Target: NadR/Ttd14 AAA domain-containing protein from Agaricales.

Target sequence: MQSSKRIYIVGPSSTGKSTLCGAIAARWGLTPKQHITEVARTVIKQLGLSRDHISNLEMQKAIMLAHLQKENESDQQKILLCDRSAVDPVVYSVFTSKDKDTANERKRALVTLPEFQTAIEGYRNSLFILLTPVSEWIVDDGFRHVGNEVDVTKIFQETLHELGIHYVEIGEETQKLEDRVNLVQHLAFGN

Starting minibinder sequence: MRSFVTPAEDRALDRAREALERRPNTPRRRALARVFARAQRDPALRVVLAALLRGFAGPFPGLDPRERARFGREVARAIREEAR

Predicted starting complex, target first:
């Protein structure tokens, strides 16, 4: 079954998502339309938006919809590689919530969007790679960064499970970039 | 293939672009015009800009009025810088 024409690389910051996506795109000769980078990230960074603005539910809804818009513009008959997914705004909304009730309310608001509901079956038939923390890569000033990445990883695990999305974890046990690319290639195409 | 930008949002984006065209022809105005031109060709960027313009015009859940005003100023400045 080769329904894994769509590959999503997700996970907390500092796990090498963009580096891995770039290497895969280069090895597979993907065109720019086959390699979705984070749609809103560059614009949001260039706009200088604060964490409060980015954590706002309406902004997370917009980020989710923009990512899905890019997915819909892709050639359905070609391989698509995504740096992040429509699940990432859900995880971020849960992580930035002050309590469990807020987190659950925000999660429900995002996953019940018609556009997300249209995409979820495709996600369940796609390859999701969850990159987990590598402690050597986070240690620039501290254990606080390590704590956040671990918490975000747990929320990814819980969210993907709740949504019925199968995923494979890649963490510190496979640190060499070439080995990570080989592993994703094996998972996507066999061999 | 339906755009995720609603007709009302499209009209709001068009009104914002038209209002920009009426401003003095400064480097800042030209930079903003370039960002809006990109959004006409990039549907995902239009989705993001529509959400940012909603932050100018209405209540933004989870933000008090002062933060909404600061958000509006930051968006306007950032749009200008995006067009570099």
């Amino acid at each position: 079954m080769q329904s894994s024409k769509r590959i999503y690389i997700v996970g907390p910051s500092s796990t090498g998502k963009s580096t891995l996506c770039g290497a895969i795109a280069a090895r597979w000769g993907l065109t720019p339309k086959q390699h979705i980078t984070e749609v809103a990230r560059t614009v949001i960074k260039q706009l200088g938006l604060s964490r409060d603005h980015i954590s706002n539910l309406e902004m997370q809804k917009a980020i989710m919809l923009a990512h899905l818009q890019k997915e819909n513009e892709s050639d359905q008959q070609k391989i698509l590689l995504c740096d992040r997914s429509a699940v990432d705004p859900v995880v971020y909304s849960v992580f930035t919530s002050k309590d469990k009730d807020t987190a659950n309310e925000r999660k429900r608001a995002l996953v019940t969007l018609p556009e997300f509901q249209t995409a979820i079956e495709g996600y369940r038939n796609s390859l999701f790679i969850l990159l987990t923390p590598v402690s050597e890569w986070i240690v620039d000033d501290g254990f606080r960064h390590v704590g956040n990445e671990v918490d975000v990883t747990k929320i990814f695990q819980e969210t993907l499970h709740e949504l019925g999305i199968h995923y494979v974890e890649i963490g510190e046990e496979t640190q060499k970039l070439e080995d990570r690319v080989n592993l994703v290639q094996h998972l996507a195409f066999g061999n | 293939m339906r755009s995720f930008v609603t007709p009302a949002e499209d009209r709001a984006l068009d009104r914002a672009r038209e209002a920009l065209e009426r401003r003095p022809n400064t480097p800042r105005r030209r930079a903003l015009a370039r960002v809006f031109a990109r959004a006409q060709r990039d549907p995902a960027l239009r989705v993001v800009l529509a959400a940012l313009l909603r932050g100018f015009a209405g209540p933004f859940p989870g933000l008090d009025p002062r933060e909404r005003a600061r958000f509006g100023r930051e968006v306007a400045r950032a749009i200008r810088e995006e067009a570099r």

All structures and binding changes were computed, and none was checked by experiment.

## Mutant 1: D42→T

The binder loop replacement D42→T weakened the modelled interaction relative to the starting design. Neither design could be placed reliably on the target, so contacts offered no explanation.

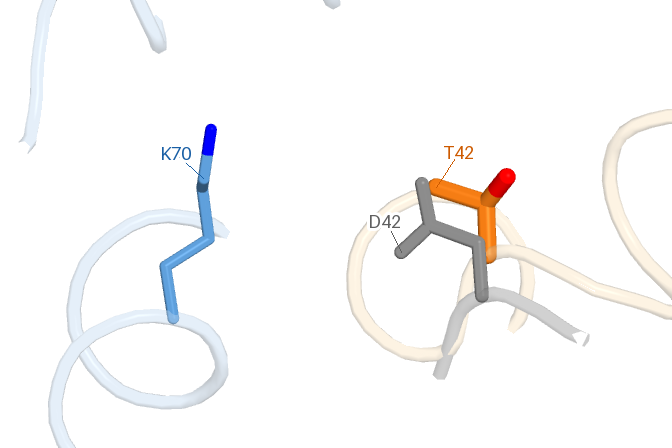
D42→T near target K70, with the old side chain in gray, the new one in orange and the target in blue. Here and below, any dashes link polar atoms that lie close in one sampled model; the text goes by what most predictions agree on, which may be fewer bonds.

## Mutant 2: F4→L, E74→D

With F4→L in a loop and E74→D in helix 4, the binder was predicted to bind more weakly than the starting design. Its placement remained uncertain, and the two effects could not be separated.

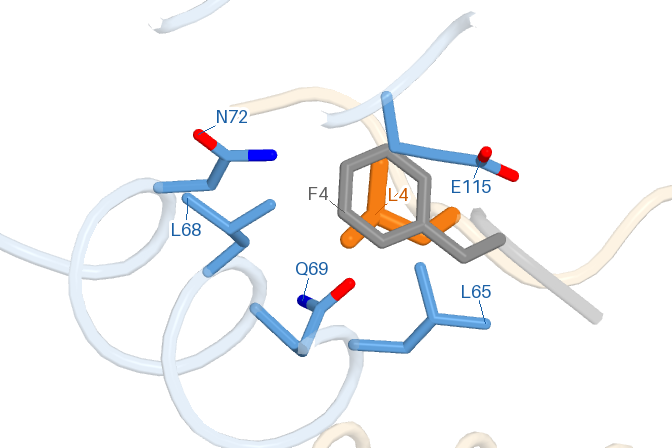
F4→L with target L65, L68, Q69, N72 and E115.

## Mutant 3: F4→T

F4→T alone was expected to make the starting design a weaker binder. An aromatic ring gave way to a small polar side chain, but no dependable contacts were available to interpret the loss.

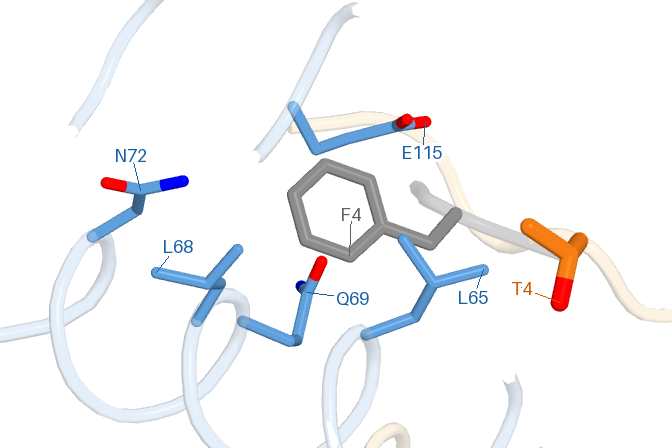
F4→T with target L68, Q69, N72 and E115.

## Mutant 4: V47→R

The modelled interaction became weaker with V47→R in binder helix 3. A long, charged side chain replaced a compact hydrophobic one, although how either met the target was unresolved.

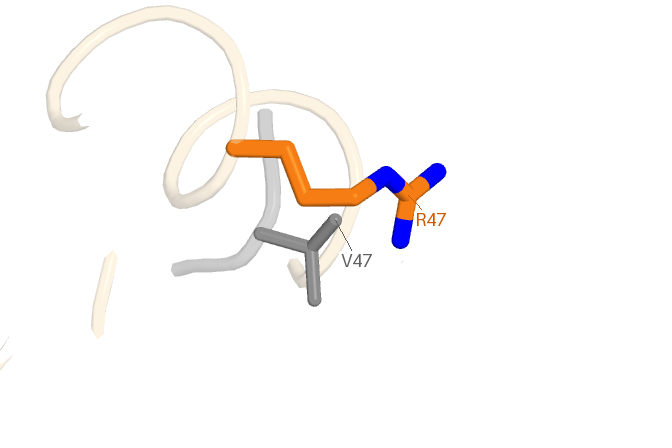
V47→R, with the old binder superimposed on the new pose.

## Mutant 5: F4→A, E82→K

The mutant combining F4→A with E82→K in helix 4 was predicted to bind more weakly. Either removing the ring or reversing the charge could have been responsible, and no reliable binding mode emerged.

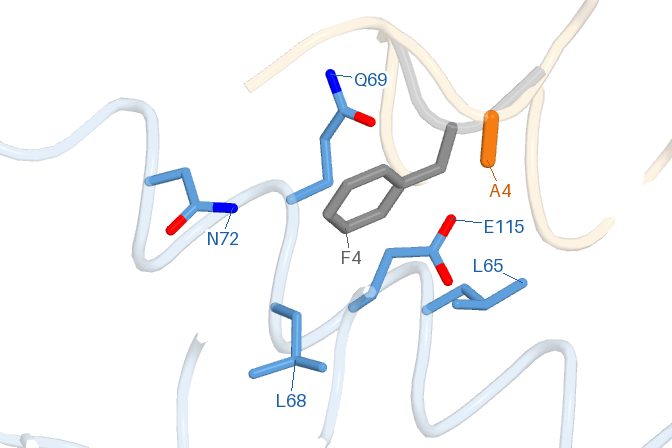
F4→A with target L68, Q69, N72 and E115.

## Mutant 6: A44→Q, E82→R

Pairing A44→Q in binder helix 3 with E82→R weakened the modelled interaction. The complex was too uncertain to implicate either the larger polar side chain or the reversed charge.

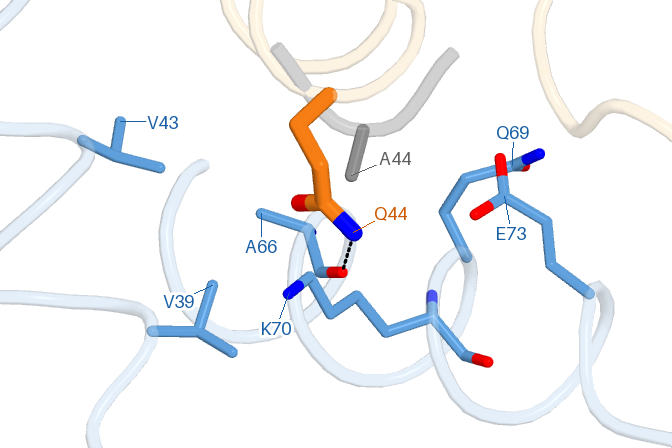
A44→Q among target V39, V43, A66, Q69, K70 and E73.

## Mutant 7: A44→Q

A44→Q by itself was also expected to give a weaker binder. Glutamine was therefore unfavorable even without a replacement at binder position 82, though no trustworthy contacts showed why.

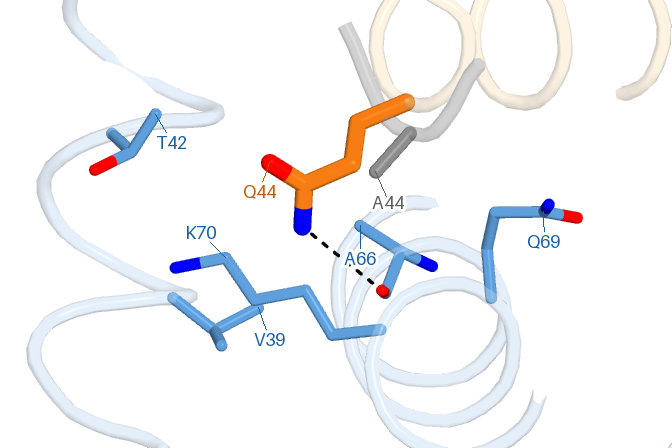
A44→Q among target V39, T42, A66, Q69 and K70.

## Mutant 8: F4→W, E82→D

Carrying F4→W and E82→D, the binder was predicted to bind more weakly. Its position on the target stayed unresolved, as did the separate effects of the larger ring and the shorter acidic side chain.

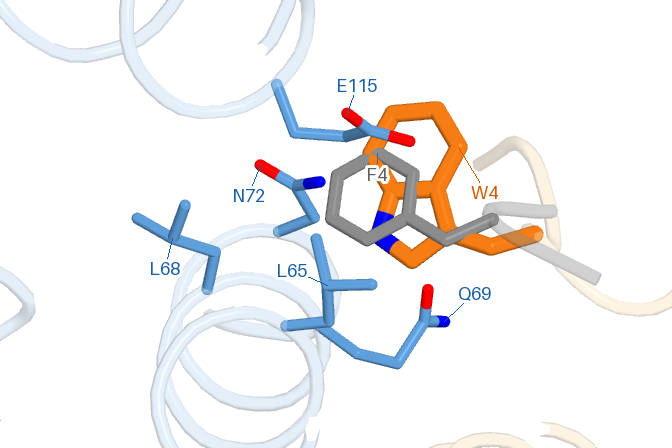
F4→W with target L68, Q69, N72 and E115.

## Mutant 9: F4→M

F4→M left the modelled interaction essentially unchanged. Flexible, hydrophobic methionine may have stood in for phenylalanine, but there was no reliable interface to confirm this. The starting design remained the current lead.

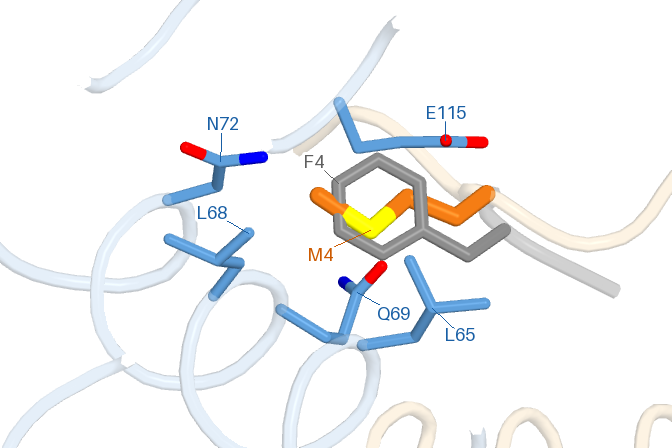
F4→M with target L68, Q69, N72 and E115.

## Mutant 10: A51→V, A69→E

With A51→V in helix 3 and A69→E in helix 4, the binder was predicted to bind more tightly. It now adopted a well-defined position, in which its V51 rested against target K61 and A62, while its E69 made no persistent contact with the target.

Valine's additional methyl groups plausibly filled space beside the small alanine and the hydrocarbon stem of the lysine. Neither replacement was tested alone, however, so the gain belonged to the pair. Both were carried forward in the current lead.

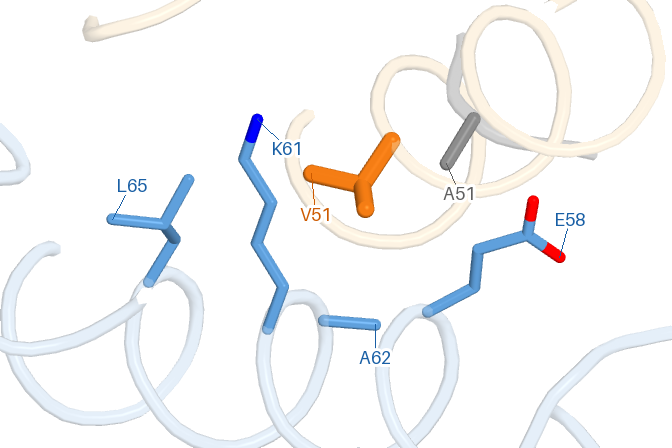
A51→V with target E58, K61, A62 and L65.

## Mutant 11: F4→T

Introduced into the current lead, F4→T made the modelled interaction far weaker. Binder F4 had nestled against target L68, Q69, N72 and E115, with a backbone hydrogen bond to Q69. With threonine, the binder could no longer be placed reliably, suggesting that the broad ring had helped anchor it.

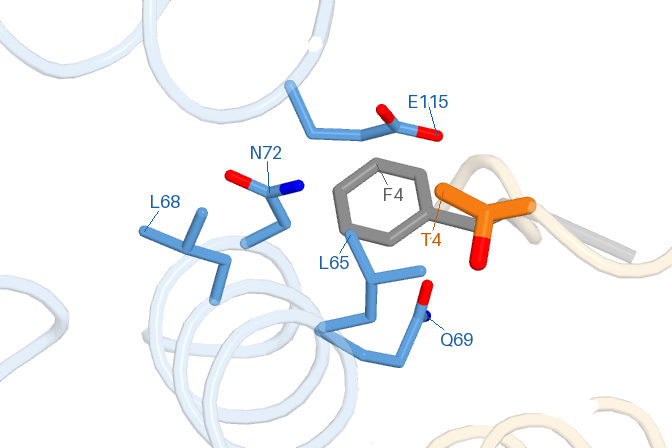
F4→T beside target L65, L68, Q69, N72 and E115.

## Mutant 12: F4→Q

The F4→Q mutant was expected to be a much weaker binder than the current lead. The defined binding mode, including the packing around target L68 and Q69, again disappeared. Glutamine resembles the earlier tolerated methionine in length but is polar, so hydrophobicity probably mattered. Shape may have mattered too, since the double mutants containing leucine or tryptophan had also lost ground.

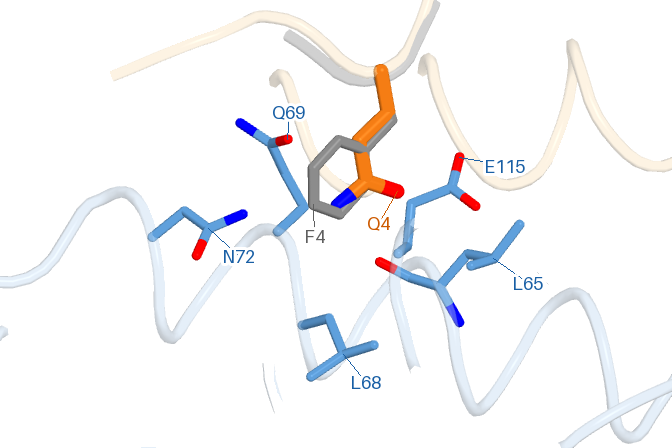
F4→Q beside target L65, L68, Q69, N72 and E115.

## Mutant 13: I79→R

After I79→R in helix 4, the binder was predicted to bind far more tightly. Isoleucine had made no lasting target contact, whereas arginine formed a salt bridge with target E115. Its length and positive charge appeared well suited to reaching that carboxylate.

Contacts also shifted elsewhere. Binder L32 and L49 both stopped touching target L47, and binder D42 no longer lay close to target E73, which may have relieved repulsion between two negative charges. This mutant became the current lead, retaining V51 and E69.

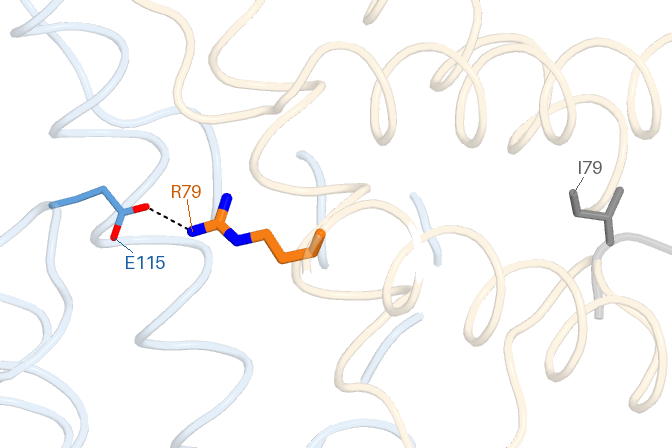
I79→R with target E115, the old binder superimposed on the new pose.

## Mutant 14: F56→Y, A57→L

Together, the binder loop replacements F56→Y and A57→L greatly weakened the modelled interaction. Binder F56 had lain against target L49, H53 and I54, and binder A57 had only grazed target E58. Neither new residue kept a stable contact. The added hydroxyl or the bulkier leucine may have displaced the loop from this largely hydrophobic patch, but their effects were not separated.

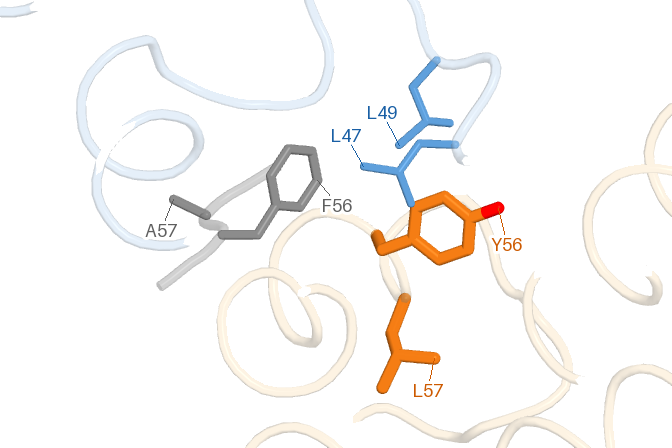
F56→Y and A57→L with target L47 and L49, the old binder superimposed on the new pose.

## Mutant 15: F60→Y

The loop mutant F60→Y was predicted to bind much more weakly than the current lead. Neither ring consistently touched the target, yet the salt bridge between binder R79 and target E115 was lost. The hydroxyl may have acted indirectly, by altering the loop's shape or the binder's seating.

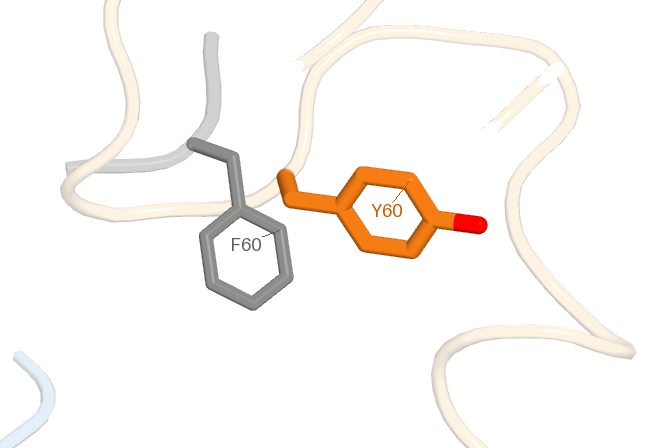
F60→Y, with the old binder superimposed on the new pose.

## Mutant 16: A44→P

A44→P in helix 3 was expected to yield a far weaker binder. Proline met the same target residues as alanine, namely A66, Q69 and K70, so the contacts did not explain the loss. Together with the earlier glutamine result, this suggested a position with little room for larger side chains. Proline's backbone constraints may have added strain.

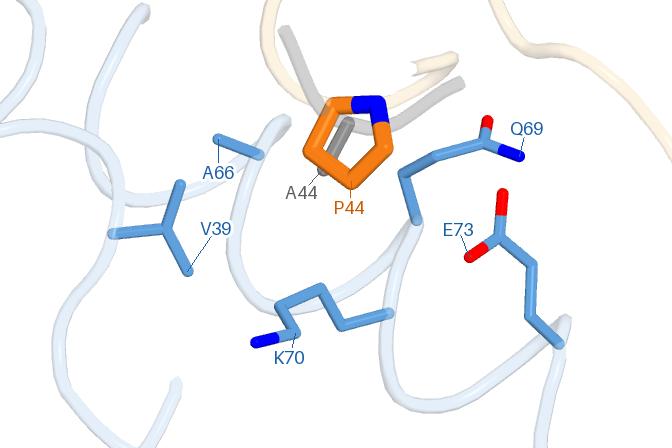
A44→P among target V39, A66, Q69, K70 and E73.

## Mutant 17: R28→Y

The modelled interaction became much weaker with R28→Y in binder helix 2. Arginine had no regular partner on the target, whereas tyrosine leaned against target L49. The added contact left the decline unexplained, and the current lead was kept.

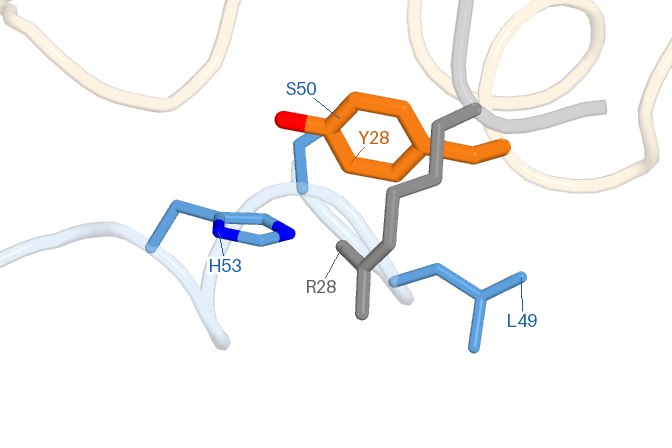
R28→Y with target L49, S50 and H53, the old binder superimposed on the new pose.

## Final design and predicted preferences

The best design was mutant 13, which carried A51→V, A69→E and I79→R. It had a confidently modelled interface and was predicted to bind far more tightly than the starting design.

Final sequence: MRSFVTPAEDRALDRAREALERRPNTPRRRALARVFARAQRDPALRVVLAVLLRGFAGPFPGLDPRERERFGREVARARREEAR

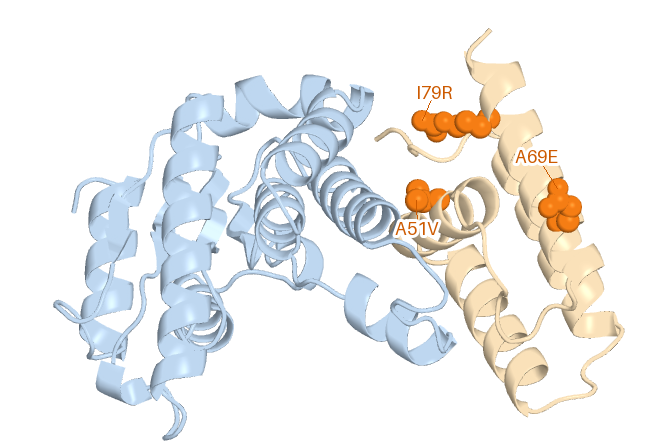
The final complex, with the target in pale blue, the binder in pale orange and side chains that differ from the start as orange spheres.

The predictions favored a largely hydrophobic binder face centered on helix 3. Small A44 fitted against target A66, Q69 and K70, and binder V47 covered target L65 and Q69. Binder V51, gained together with E69, met target K61 and A62. Binder P43, L45 and L52 extended this face to target E73, V43 and I54, respectively, while V35 in binder helix 2 touched target L47.

Around that face, the models favored phenylalanine in two binder loops: F4 against target L68, Q69, N72 and E115, and F56, alongside P61, against the target loop containing L49 and H53. Backbone hydrogen bonds joined binder R2 and F4 to target N72 and Q69, respectively. The clearest single gain came from a long, positively charged side chain at binder position 79, paired with target E115.

The predictions disfavored polar residues at binder position 4, glutamine or proline at 44, arginine at 47, and the combination of F56→Y and A57→L. They also argued against tyrosine at binder positions 28 and 60, where the original residues were preferred despite making no lasting contact with the target.